# Mutations in a nanobody modelled against cell division protein SepF

Target, cell division protein SepF (Terrabacteria group): MADAGHRVPEVLVIVPTSFEEIPHVVQALREYKSVVLNLAAMSPDYTQRTIDFITGGTHAMDGNCERIGEGIFLFTPNCVRVSNQNQTSSV

Starting nanobody, numbered sequentially like the target: QVQLQQSGGGLVQAGGSLRLSCAASGRTSDIKIVGWFRQAPGKEREFVGGIDLRDDGTTYADSVRGRFTISRDDAKATVYLQMNSLKPEDTAVYYCATVVDYYDGDESVIELIWGQGTQVTVSS

A model of the two together, with the target as the first chain:
């Protein structure tokens, strides 16, 4: 592995309008891509089902899920560490 | 590292327009996507729209589609949110954000970077 890395980090932004698009999110995670998933365009009736589905799939792959806003999540494969804070500052 | 500086907010009457700016500094070549978010009082932060700088693809929340437009200026490393036909329910603190990825030694890292926020107030 002489490249700049074994796997080029990649982040997708997905804003689904229907549950039929959700398997594509799981497929992206299987391909070691990270996904910013925004459910704001989905019907509220499907939002919790979608969260449960992808959260379960992500955990099954030992990935990470972080809520970054209402209906907005970052899903990452297990080979990626997530940092969601400002640079460390002294107090 | 990457920092995002916002400007352009303020008070406007319903039906009016504002343009927000999100200027990036630091390793700006690591920025591939920029998203706009907003947080109204007592509510959780929600997605407004985003741009993929690799192909200029844009996405918008349904609540703002047709009224808000995202554009960019590569020379200034700046992304804009043009907000037209503003409504009182658009009142919020607006944030821009990006996700950068890099290697920290032998570890792959994804970092969420947020702008400082700017207030937009739309009076009826």
């Amino acid at each position: 592995m002489a490249d700049a890395g074994h796997r080029v980090p990649e982040v997708l932004v997905i804003v689904p309008t229907s549950f039929e698009e959700i398997p594509h999110v799981v497929q992206a995670l299987r391909e070691y891509k990270s996904v910013v998933l925004n459910l704001a365009a989905m019907s509220p009736d499907y939002t919790q089902r979608t969260i449960d589905f992808i959260t379960g799939g992500t955990h099954a792959m030992d990935g990470n899920c972080e809520r970054i806003g209402e209906g907005i999540f970052l899903f990452t494969p297990n080979c990626v560490r997530v940092s969601n804070q400002n640079q460390t500052s002294s107090v | 590292q990457v920092q995002l500086q916002q400007s352009g907010g303020g008070l406007v009457q319903a039906g009016g327009s504002l343009r927000l700016s999100c200027a990036a500094s630091g390793r700006t070549s690591d920025i591939k996507i920029v998203g706009w978010f907003r947080q109204a009082p007592g509510k959780e932060r929600e997605f407004v729209g985003g741009i993929d700088l690799r192909d200029d693809g844009t996405t918008y929340a349904d609540s703002v589609r047709g009224r808000f437009t995202i554009s960019r200026d590569d020379a200034k490393a700046t992304v804009y949110l043009q907000m037209n036909s503003l409504k009182p329910e658009d009142t919020a603190v607006y944030y821009c954000a990006t996700v950068v990825d890099y290697y920290d030694g032998d570890e792959s890292v994804i970092e969420l970077i947020w702008g400082q926020g700017t207030q937009v107030t739309v009076s009826s």

All structures and binding effects described here were computed, and however plausible, none was measured.

## Val99Asp and Tyr103Lys

In silico, the binder's CDR3 mutations Val99Asp and Tyr103Lys sharply lowered affinity, and no reliable complex emerged. Val99 had rested against target Val11, while Tyr103 had contacted target Pro9 and hydrogen-bonded to the backbone of Arg7. Placing charges at these largely nonpolar contacts may have been costly, but the two effects could not be separated. The starting sequence remained the working design.

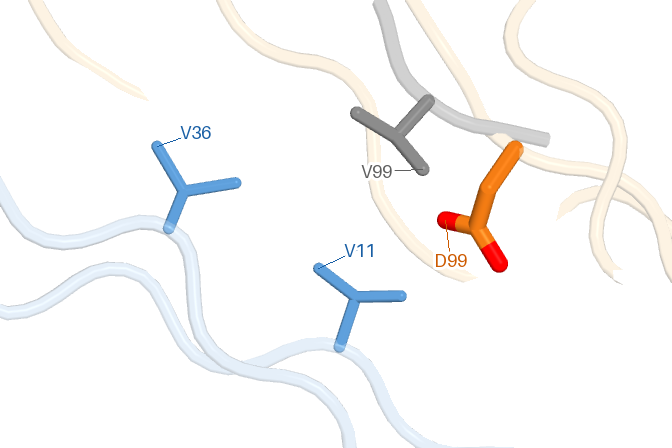
Val99Asp with target Val11 and Val36, showing the old side chain in gray, the new one in orange and target residues in blue. Here and below, any dashes link polar atoms that lie close in one sampled model; some don't hold up in repeat predictions, and the text doesn't count them.

## Asp101Ser

The predicted consequence of Asp101Ser, in CDR3, was strengthened binding. Serine kept the contact with target Pro9 and added a hydrogen bond to its backbone. Binder Tyr103, Ser108 and Ile110 gained contacts with target Val8, Pro9 and Ser34, respectively, although binder Arg54 lost its hydrogen bond to the target Val11 backbone. A small neutral side chain probably suited this nonpolar stretch better than a carboxylate. The variant became the working design.

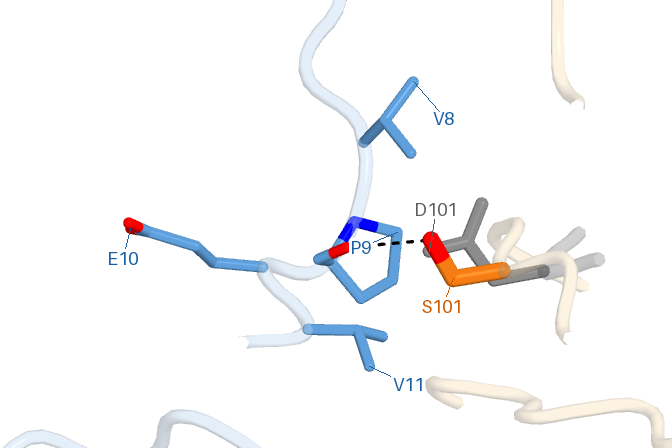
Asp101Ser beside target Val8, Pro9, Glu10 and Val11.

## Leu112Gly

After Leu112Gly, the binder was expected to bind far more loosely, and it could not be placed with confidence. Leu112, late in CDR3, had packed against target Leu74 and Asn84 and formed main-chain hydrogen bonds with Ser83 and Gln85. Glycine removes the side chain and frees the backbone, which probably undermined both the packing and the pairing with this target strand. The mutation was discarded.

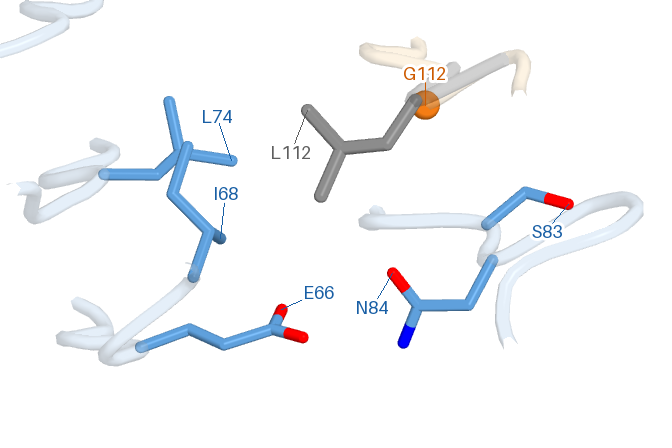
Leu112Gly with target Glu66, Ile68, Leu74, Ser83 and Asn84.

## Tyr103Ile

Tyr103Ile produced essentially no change in predicted binding. Tyrosine had hydrogen-bonded to target Arg7 and lain along Arg7, Val8 and Pro9, whereas isoleucine touched His6 and Arg7. Binder Ile110 gained contacts with target Pro9 and Val11, and binder Ile113 lost one with target Gln85. The aromatic ring and its hydroxyl therefore appeared dispensable. The working design kept Tyr103.

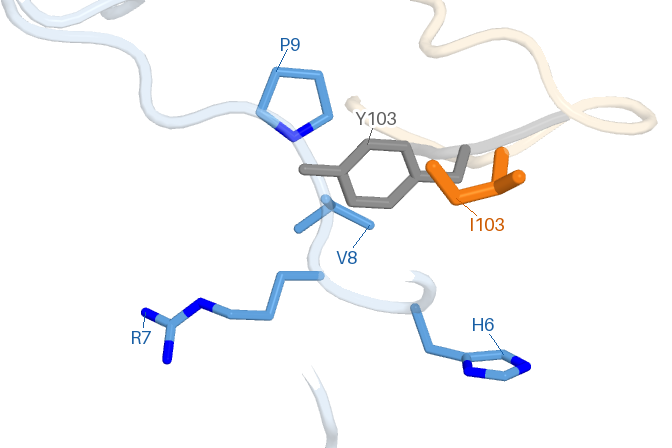
Tyr103Ile next to target His6, Arg7, Val8 and Pro9.

## Ile110Gln

Relative to the working design, Ile110Gln was predicted to bind much worse, and it yielded no dependable pose. Ile110 in CDR3 had packed against target Ser34, Leu74 and Val80 while its backbone paired with Arg81 and Ser83. A flexible polar amide was presumably a poor substitute on this mostly hydrophobic patch, and isoleucine was retained.

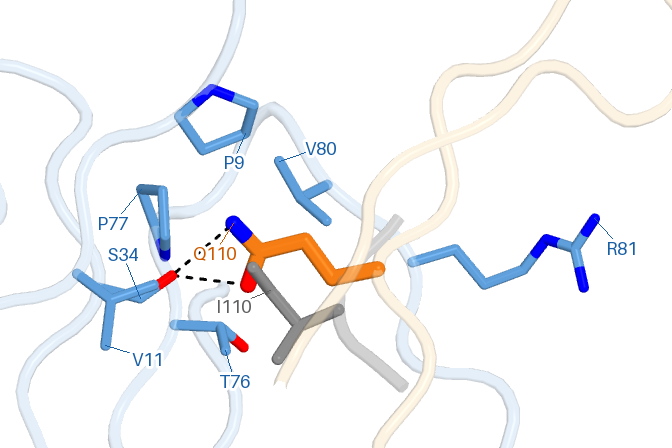
Ile110Gln among target Pro9, Val11, Ser34, Thr76, Pro77, Val80 and Arg81.

## Thr59Trp and Ser101Trp

In silico, Thr59Trp with Ser101Trp greatly reduced affinity and left the binding mode unresolved. Thr59 in CDR2 had touched target Val15, and Ser101 had both contacted and hydrogen-bonded to target Pro9. Either bulky indole could have crowded a site previously held by a small residue. Neither mutation was kept.

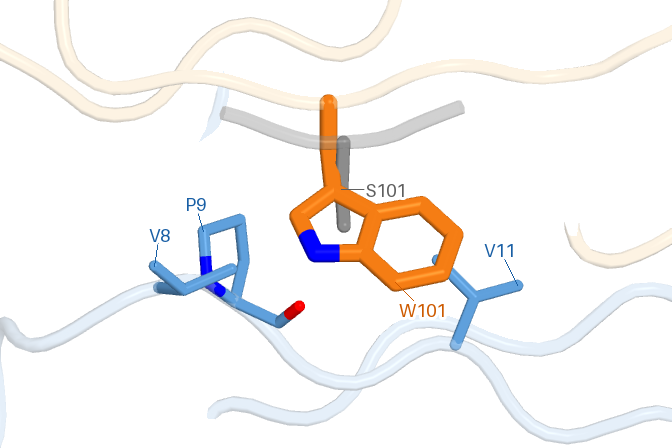
Ser101Trp with target Val8, Pro9 and Val11.

## Val99Leu and Leu112Ile

The computed consequence of Val99Leu with Leu112Ile was greatly strengthened binding. Leu99 still packed against target Val11. Ile112 preserved the main-chain bonds to target Ser83 and Gln85 and the contact with Asn84, but no longer reached Leu74. Binder Arg54 regained its bond to the target Val11 backbone, while Ser101 lost its interactions with target Pro9 and Ile110 its contact with target Ser34.

These contacts did not readily explain so large a gain. The longer leucine may have filled space better, and the β-branched isoleucine may have favored an extended backbone suited to strand pairing. Both mutations entered the working design.

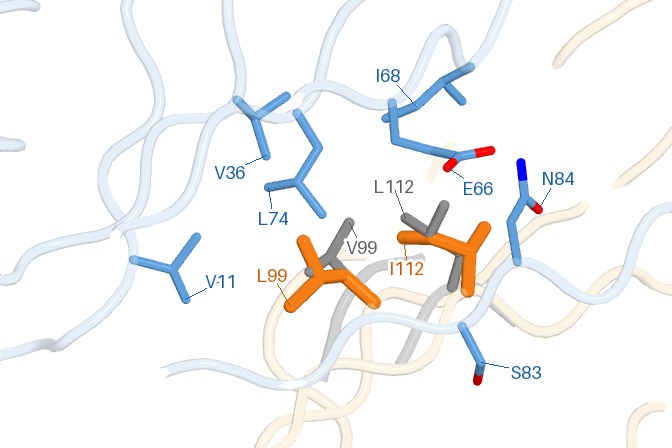
Leu112Ile and Val99Leu with target Val11, Val36, Glu66, Ile68, Leu74, Ser83 and Asn84.

## Glu111Thr and Ile112Ala

After Glu111Thr and Ile112Ala, the binder was predicted to bind much more loosely, with no credible placement on the target. Glu111 in CDR3 had only grazed target Ser83, whereas Ile112 had paired with the target strand and packed against Asn84. By analogy with Leu112Gly, truncation at position 112 was the likelier cause, although it was not isolated. The pair was dropped.

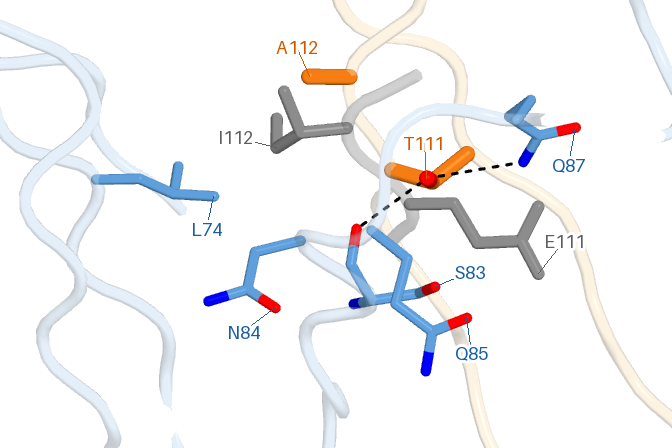
Ile112Ala and Glu111Thr near target Leu74, Ser83, Asn84, Gln85 and Gln87.

## Ile110Thr

Ile110Thr gave a far worse binder in the model. Threonine maintained the backbone hydrogen bonds to target Arg81 and Ser83 but lost the packing against Leu74 and Val80. A new contact between binder Ile112 and target Leu74 did not compensate. Since threonine is also β-branched, the result suggested that branching and strand pairing were insufficient here without hydrophobic bulk. Ile110 stayed in place.

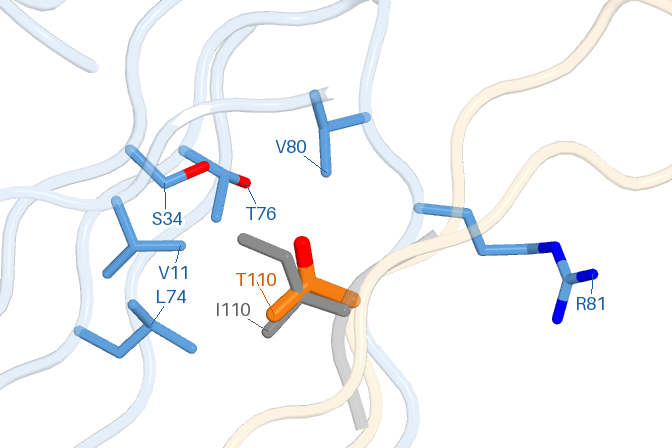
Ile110Thr with target Val11, Ser34, Leu74, Thr76, Val80 and Arg81.

## Ile33Leu and Tyr103Thr

Compared with the working design, Ile33Leu with Tyr103Thr was predicted to bind better. In CDR1, Leu33 extended the existing contact with target Val13 to include Val36. Tyr103 had by then no consistent target contact, whereas Thr103 lay against target Arg7 and Val8. Binder Ser101 and Ile110 also gained contacts with target Pro9, and Ser108 a hydrogen bond to the target Arg7 backbone. Broader coverage of the target's valines or a closer fit to its N-terminal segment could each have contributed. Both mutations were carried forward.

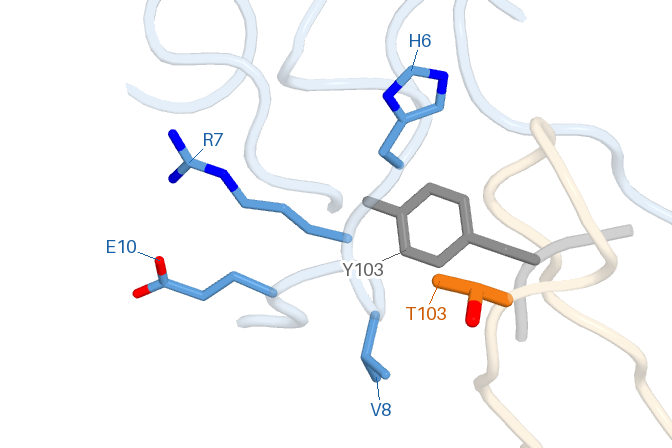
Tyr103Thr beside target His6, Arg7, Val8 and Glu10.

## Ser108Pro and Glu111Asp

In silico, Ser108Pro with Glu111Asp left affinity about the same. In CDR3, Pro108 gave up serine's hydrogen bonds to the backbone of target Ala4, Gly5 and Arg7, but kept the packing against Gly5, Pro9 and Val80 and the main-chain bond to Arg81. Asp111 formed a hydrogen bond to target Ser83. Binder Ser101 traded packing on target Pro9 for a bond to its backbone, and Ile113 packed against target Gln85. The lost bonds were apparently either minor or offset, and the working design was unchanged.

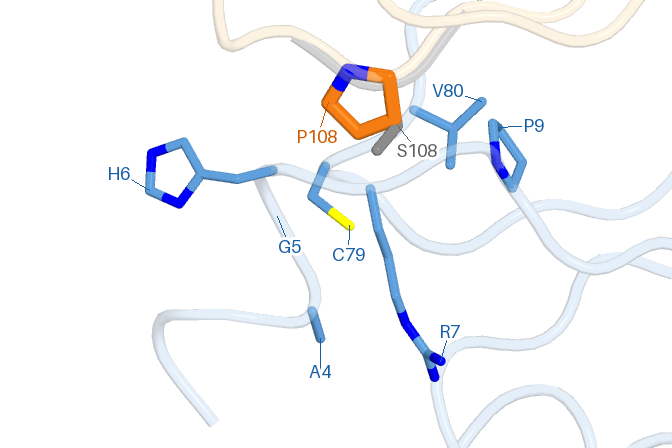
Ser108Pro with target Ala4, Gly5, His6, Arg7, Pro9, Cys79 and Val80.

## Thr59Ala and Thr103Ile

The predicted consequence of Thr59Ala with Thr103Ile was preserved binding. Thr59 had only brushed target Val15 and Asn38, and alanine made no lasting contact. Ile103 added target His6 to the existing contacts with Arg7 and Val8. Both positions seemed to tolerate modest changes, and neither mutation was adopted.

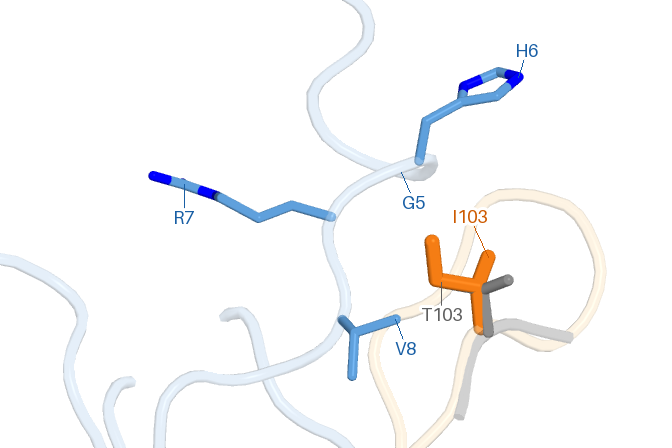
Thr103Ile alongside target Gly5, His6, Arg7 and Val8.

## Ser108Pro

After Ser108Pro alone, the binder was expected to bind much as before. Proline again lost the hydrogen bonds to target Ala4, Gly5 and Arg7 while retaining the packing and the bond to Arg81. Binder framework Arg45 also lost a hydrogen bond to target Asn86. With no second mutation to compensate, the bonds to the target's N-terminal segment appeared expendable, at least when proline took over. Ser108 was kept.

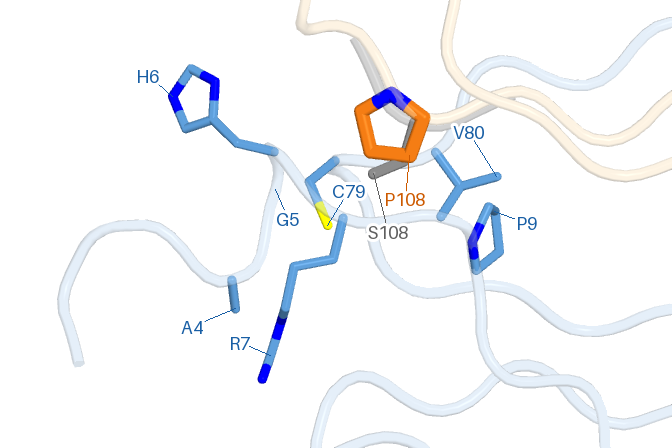
Ser108Pro as a single mutation, with target Ala4, Gly5, His6, Arg7, Pro9, Cys79 and Val80.

## Ser108Thr and Ile112Leu

Ser108Thr with Ile112Leu made a much worse binder by prediction. Thr108 kept contacts with target Pro9, Val80 and Arg81 but lost those with Ala4, Gly5 and Arg7. Leu112 gained packing against target Ile68 but lost the main-chain bond to Gln85. Binder Leu33 withdrew from target Val36 and Thr103 from target Arg7 and Val8, although Leu99 reached target Leu74.

Because proline had shed the same hydrogen bonds at position 108 without penalty, their loss was an unlikely sole explanation. Shortened strand pairing at position 112 or a poor fit of threonine remained possible. Both mutations were rejected.

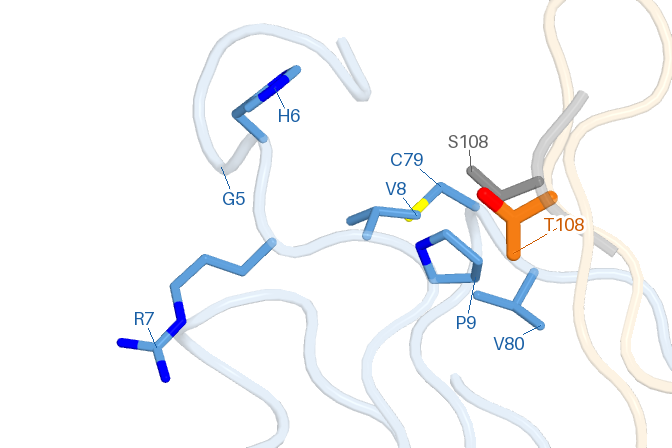
Ser108Thr with target Gly5, His6, Arg7, Val8, Pro9, Cys79 and Val80.

## Glu111Ser and Ile113Tyr

Relative to the working design, Glu111Ser with Ile113Tyr was predicted to bind about the same. Ser111, like glutamate, only skimmed target Ser83. At the end of CDR3, Tyr113 turned a marginal contact with target Gln85 into definite packing, and binder Ile110 additionally reached target Val11. The side chains at 111 and 113 probably pointed away from the hydrophobic face engaged by 110 and 112, as alternate residues in a strand do. Neither was changed in the working design.

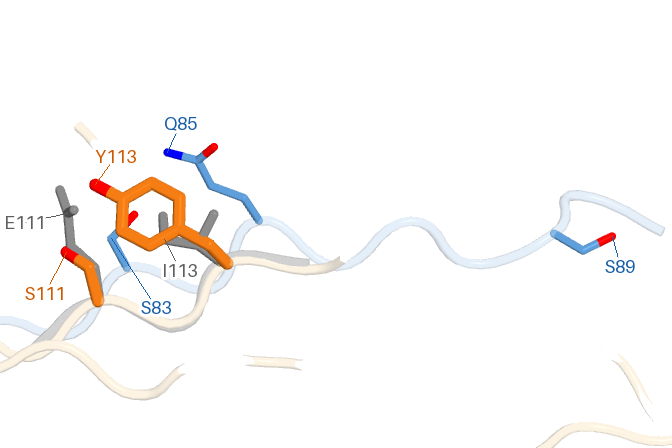
Ile113Tyr and Glu111Ser near target Ser83, Gln85 and Ser89.

## Thr103Ala and Ile112Gly

In silico, Thr103Ala with Ile112Gly lowered affinity steeply and gave no trustworthy pose. The mutations trimmed one side chain that had contacted target Arg7 and Val8 and removed another that had packed against target Asn84. Glycine at 112 had already caused a large predicted loss on its own, so it probably sufficed here, leaving the effect of Ala103 unknown. The variant was set aside.

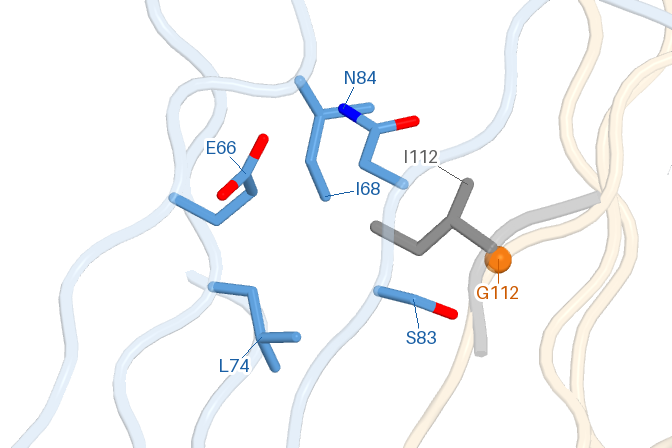
Ile112Gly, with the variant superimposed on the earlier design's pose, near target Glu66, Ile68, Leu74, Ser83 and Asn84.

## Glu111Asp

The modelled consequence of Glu111Asp alone was essentially preserved binding. The shorter carboxylate side chain hydrogen-bonded to target Ser83, which glutamate had scarcely touched. Binder Ile113 packed against target Gln85, while Arg45 lost its bond to target Asn86. The new hydrogen bond may have gained little over bonding to water, and Glu111 was retained.

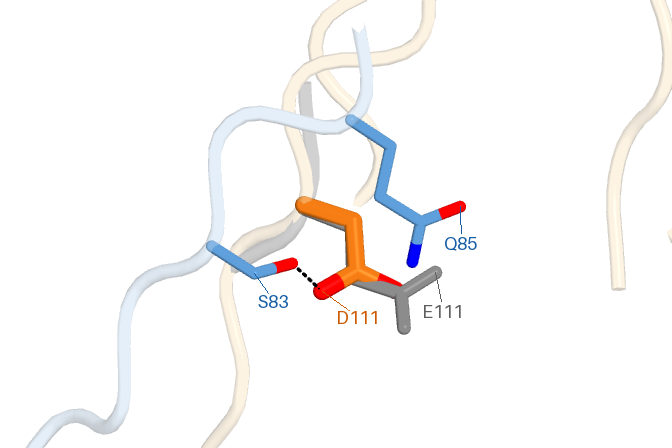
Glu111Asp with target Ser83 and Gln85.

## Ser108Trp and Ile110Phe

After Ser108Trp and Ile110Phe, the binder was predicted to bind more loosely. Trp108 packed against target Val8 and Pro9 but lost Gly5, Val80 and the hydrogen bonds to the N-terminal segment. Phe110 gained target Val11 and Ser34 but lost Leu74. The main-chain bonds to target Arg81 and Ser83 survived.

Elsewhere, binder Leu33 traded target Val36 for Val11, Leu99 reached target Leu74, and Glu111 packed against target Ser83, while Arg45 and Ser101 lost interactions with target Asn86 and Pro9, respectively. The two aromatic rings seemed to rearrange the packing without improving the fit, and the pair was not kept.

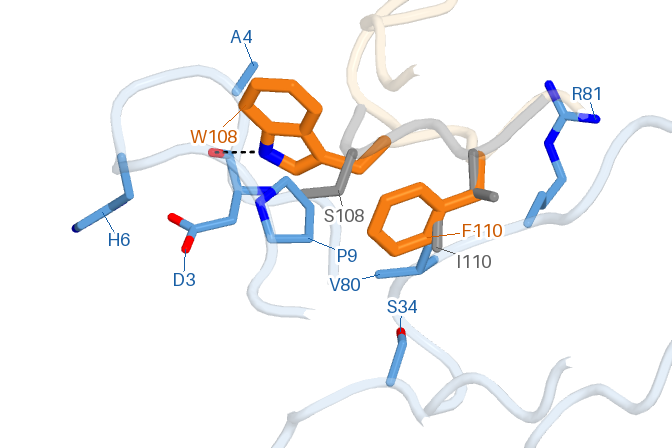
Ile110Phe and Ser108Trp with target Asp3, Ala4, His6, Pro9, Ser34, Val80 and Arg81.

## Thr103Leu and Val109Gln

Thr103Leu with Val109Gln brought no appreciable change in computed binding. Leu103 contacted target His6 and Arg7 instead of Arg7 and Val8, and Gln109 in CDR3 lay against target Arg81 as valine had. The backbone of binder Asp106 bonded to target His6, and Ser101 again exchanged packing on target Pro9 for a hydrogen bond. Binder Asp104 lost its salt bridge to target Arg81, and Arg45 its bond to target Asn86. Position 109 thus appeared to accept the polar amide that position 110 had not. The working design was unchanged.

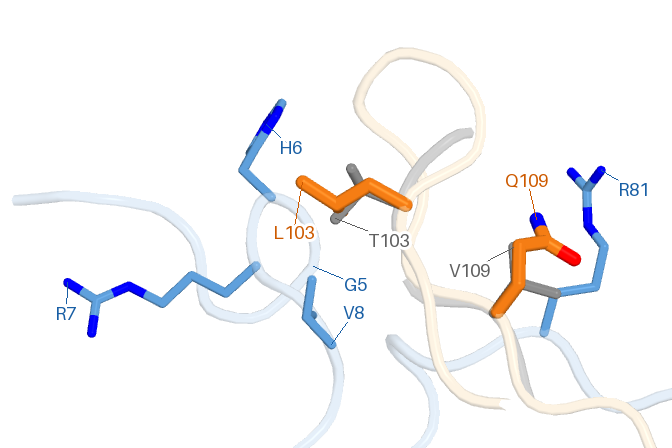
Thr103Leu and Val109Gln with target Gly5, His6, Arg7, Val8 and Arg81.

## Final design and the preferences of SepF

The best design carried Ile33Leu, Val99Leu, Asp101Ser, Tyr103Thr and Leu112Ile. It had a confidently modelled interface and was predicted to bind far better than the starting nanobody.

Final sequence: QVQLQQSGGGLVQAGGSLRLSCAASGRTSDIKLVGWFRQAPGKEREFVGGIDLRDDGTTYADSVRGRFTISRDDAKATVYLQMNSLKPEDTAVYYCATLVSYTDGDESVIEIIWGQGTQVTVSS

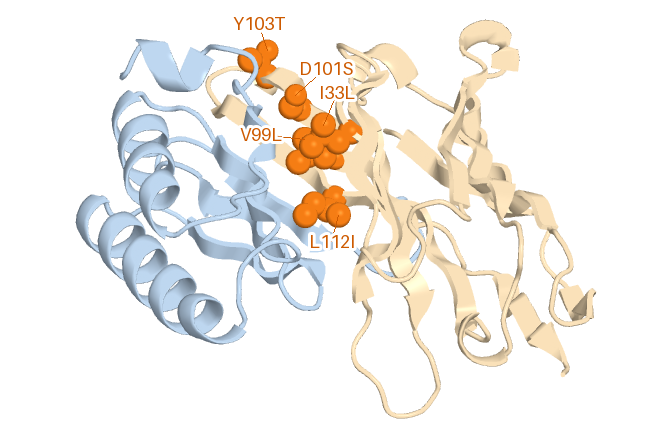
The final complex, with the target in pale blue, the binder in pale orange and the side chains that differ from the start as orange spheres.

The predictions favored a CDR3 that paired, backbone to backbone, with target Arg81, Ser83 and Gln85, with aliphatic side chains at binder positions 110 and 112. Isoleucine did best at both, covering target Pro9, Leu74 and Val80 from 110 and Asn84 from 112. Leucines at binder positions 33 and 99 covered target Val11, Val13 and Val36, though each was introduced only as part of a pair. Beside target Pro9, a small neutral serine was preferred to aspartate at binder position 101.

Other contacts came from binder residues that were never varied, so their importance was untested. Phe37, Phe47 and Trp114 together covered target Ile68 and Ile72, Glu44 formed a salt bridge with target Arg67, and Asp104 and Glu107 formed salt bridges with target Arg81. Binder positions 103, 109, 111 and 113 accepted several kinds of side chain, and 108 accepted serine or proline.

The predictions most clearly disfavored polar residues at binder position 110 and removal of the side chain at 112. Charges at 99 and 103, tryptophans at 59 and 101, aromatics at 108 and 110, and threonine at 108 with leucine at 112 also fared poorly, but were tested only in those pairs.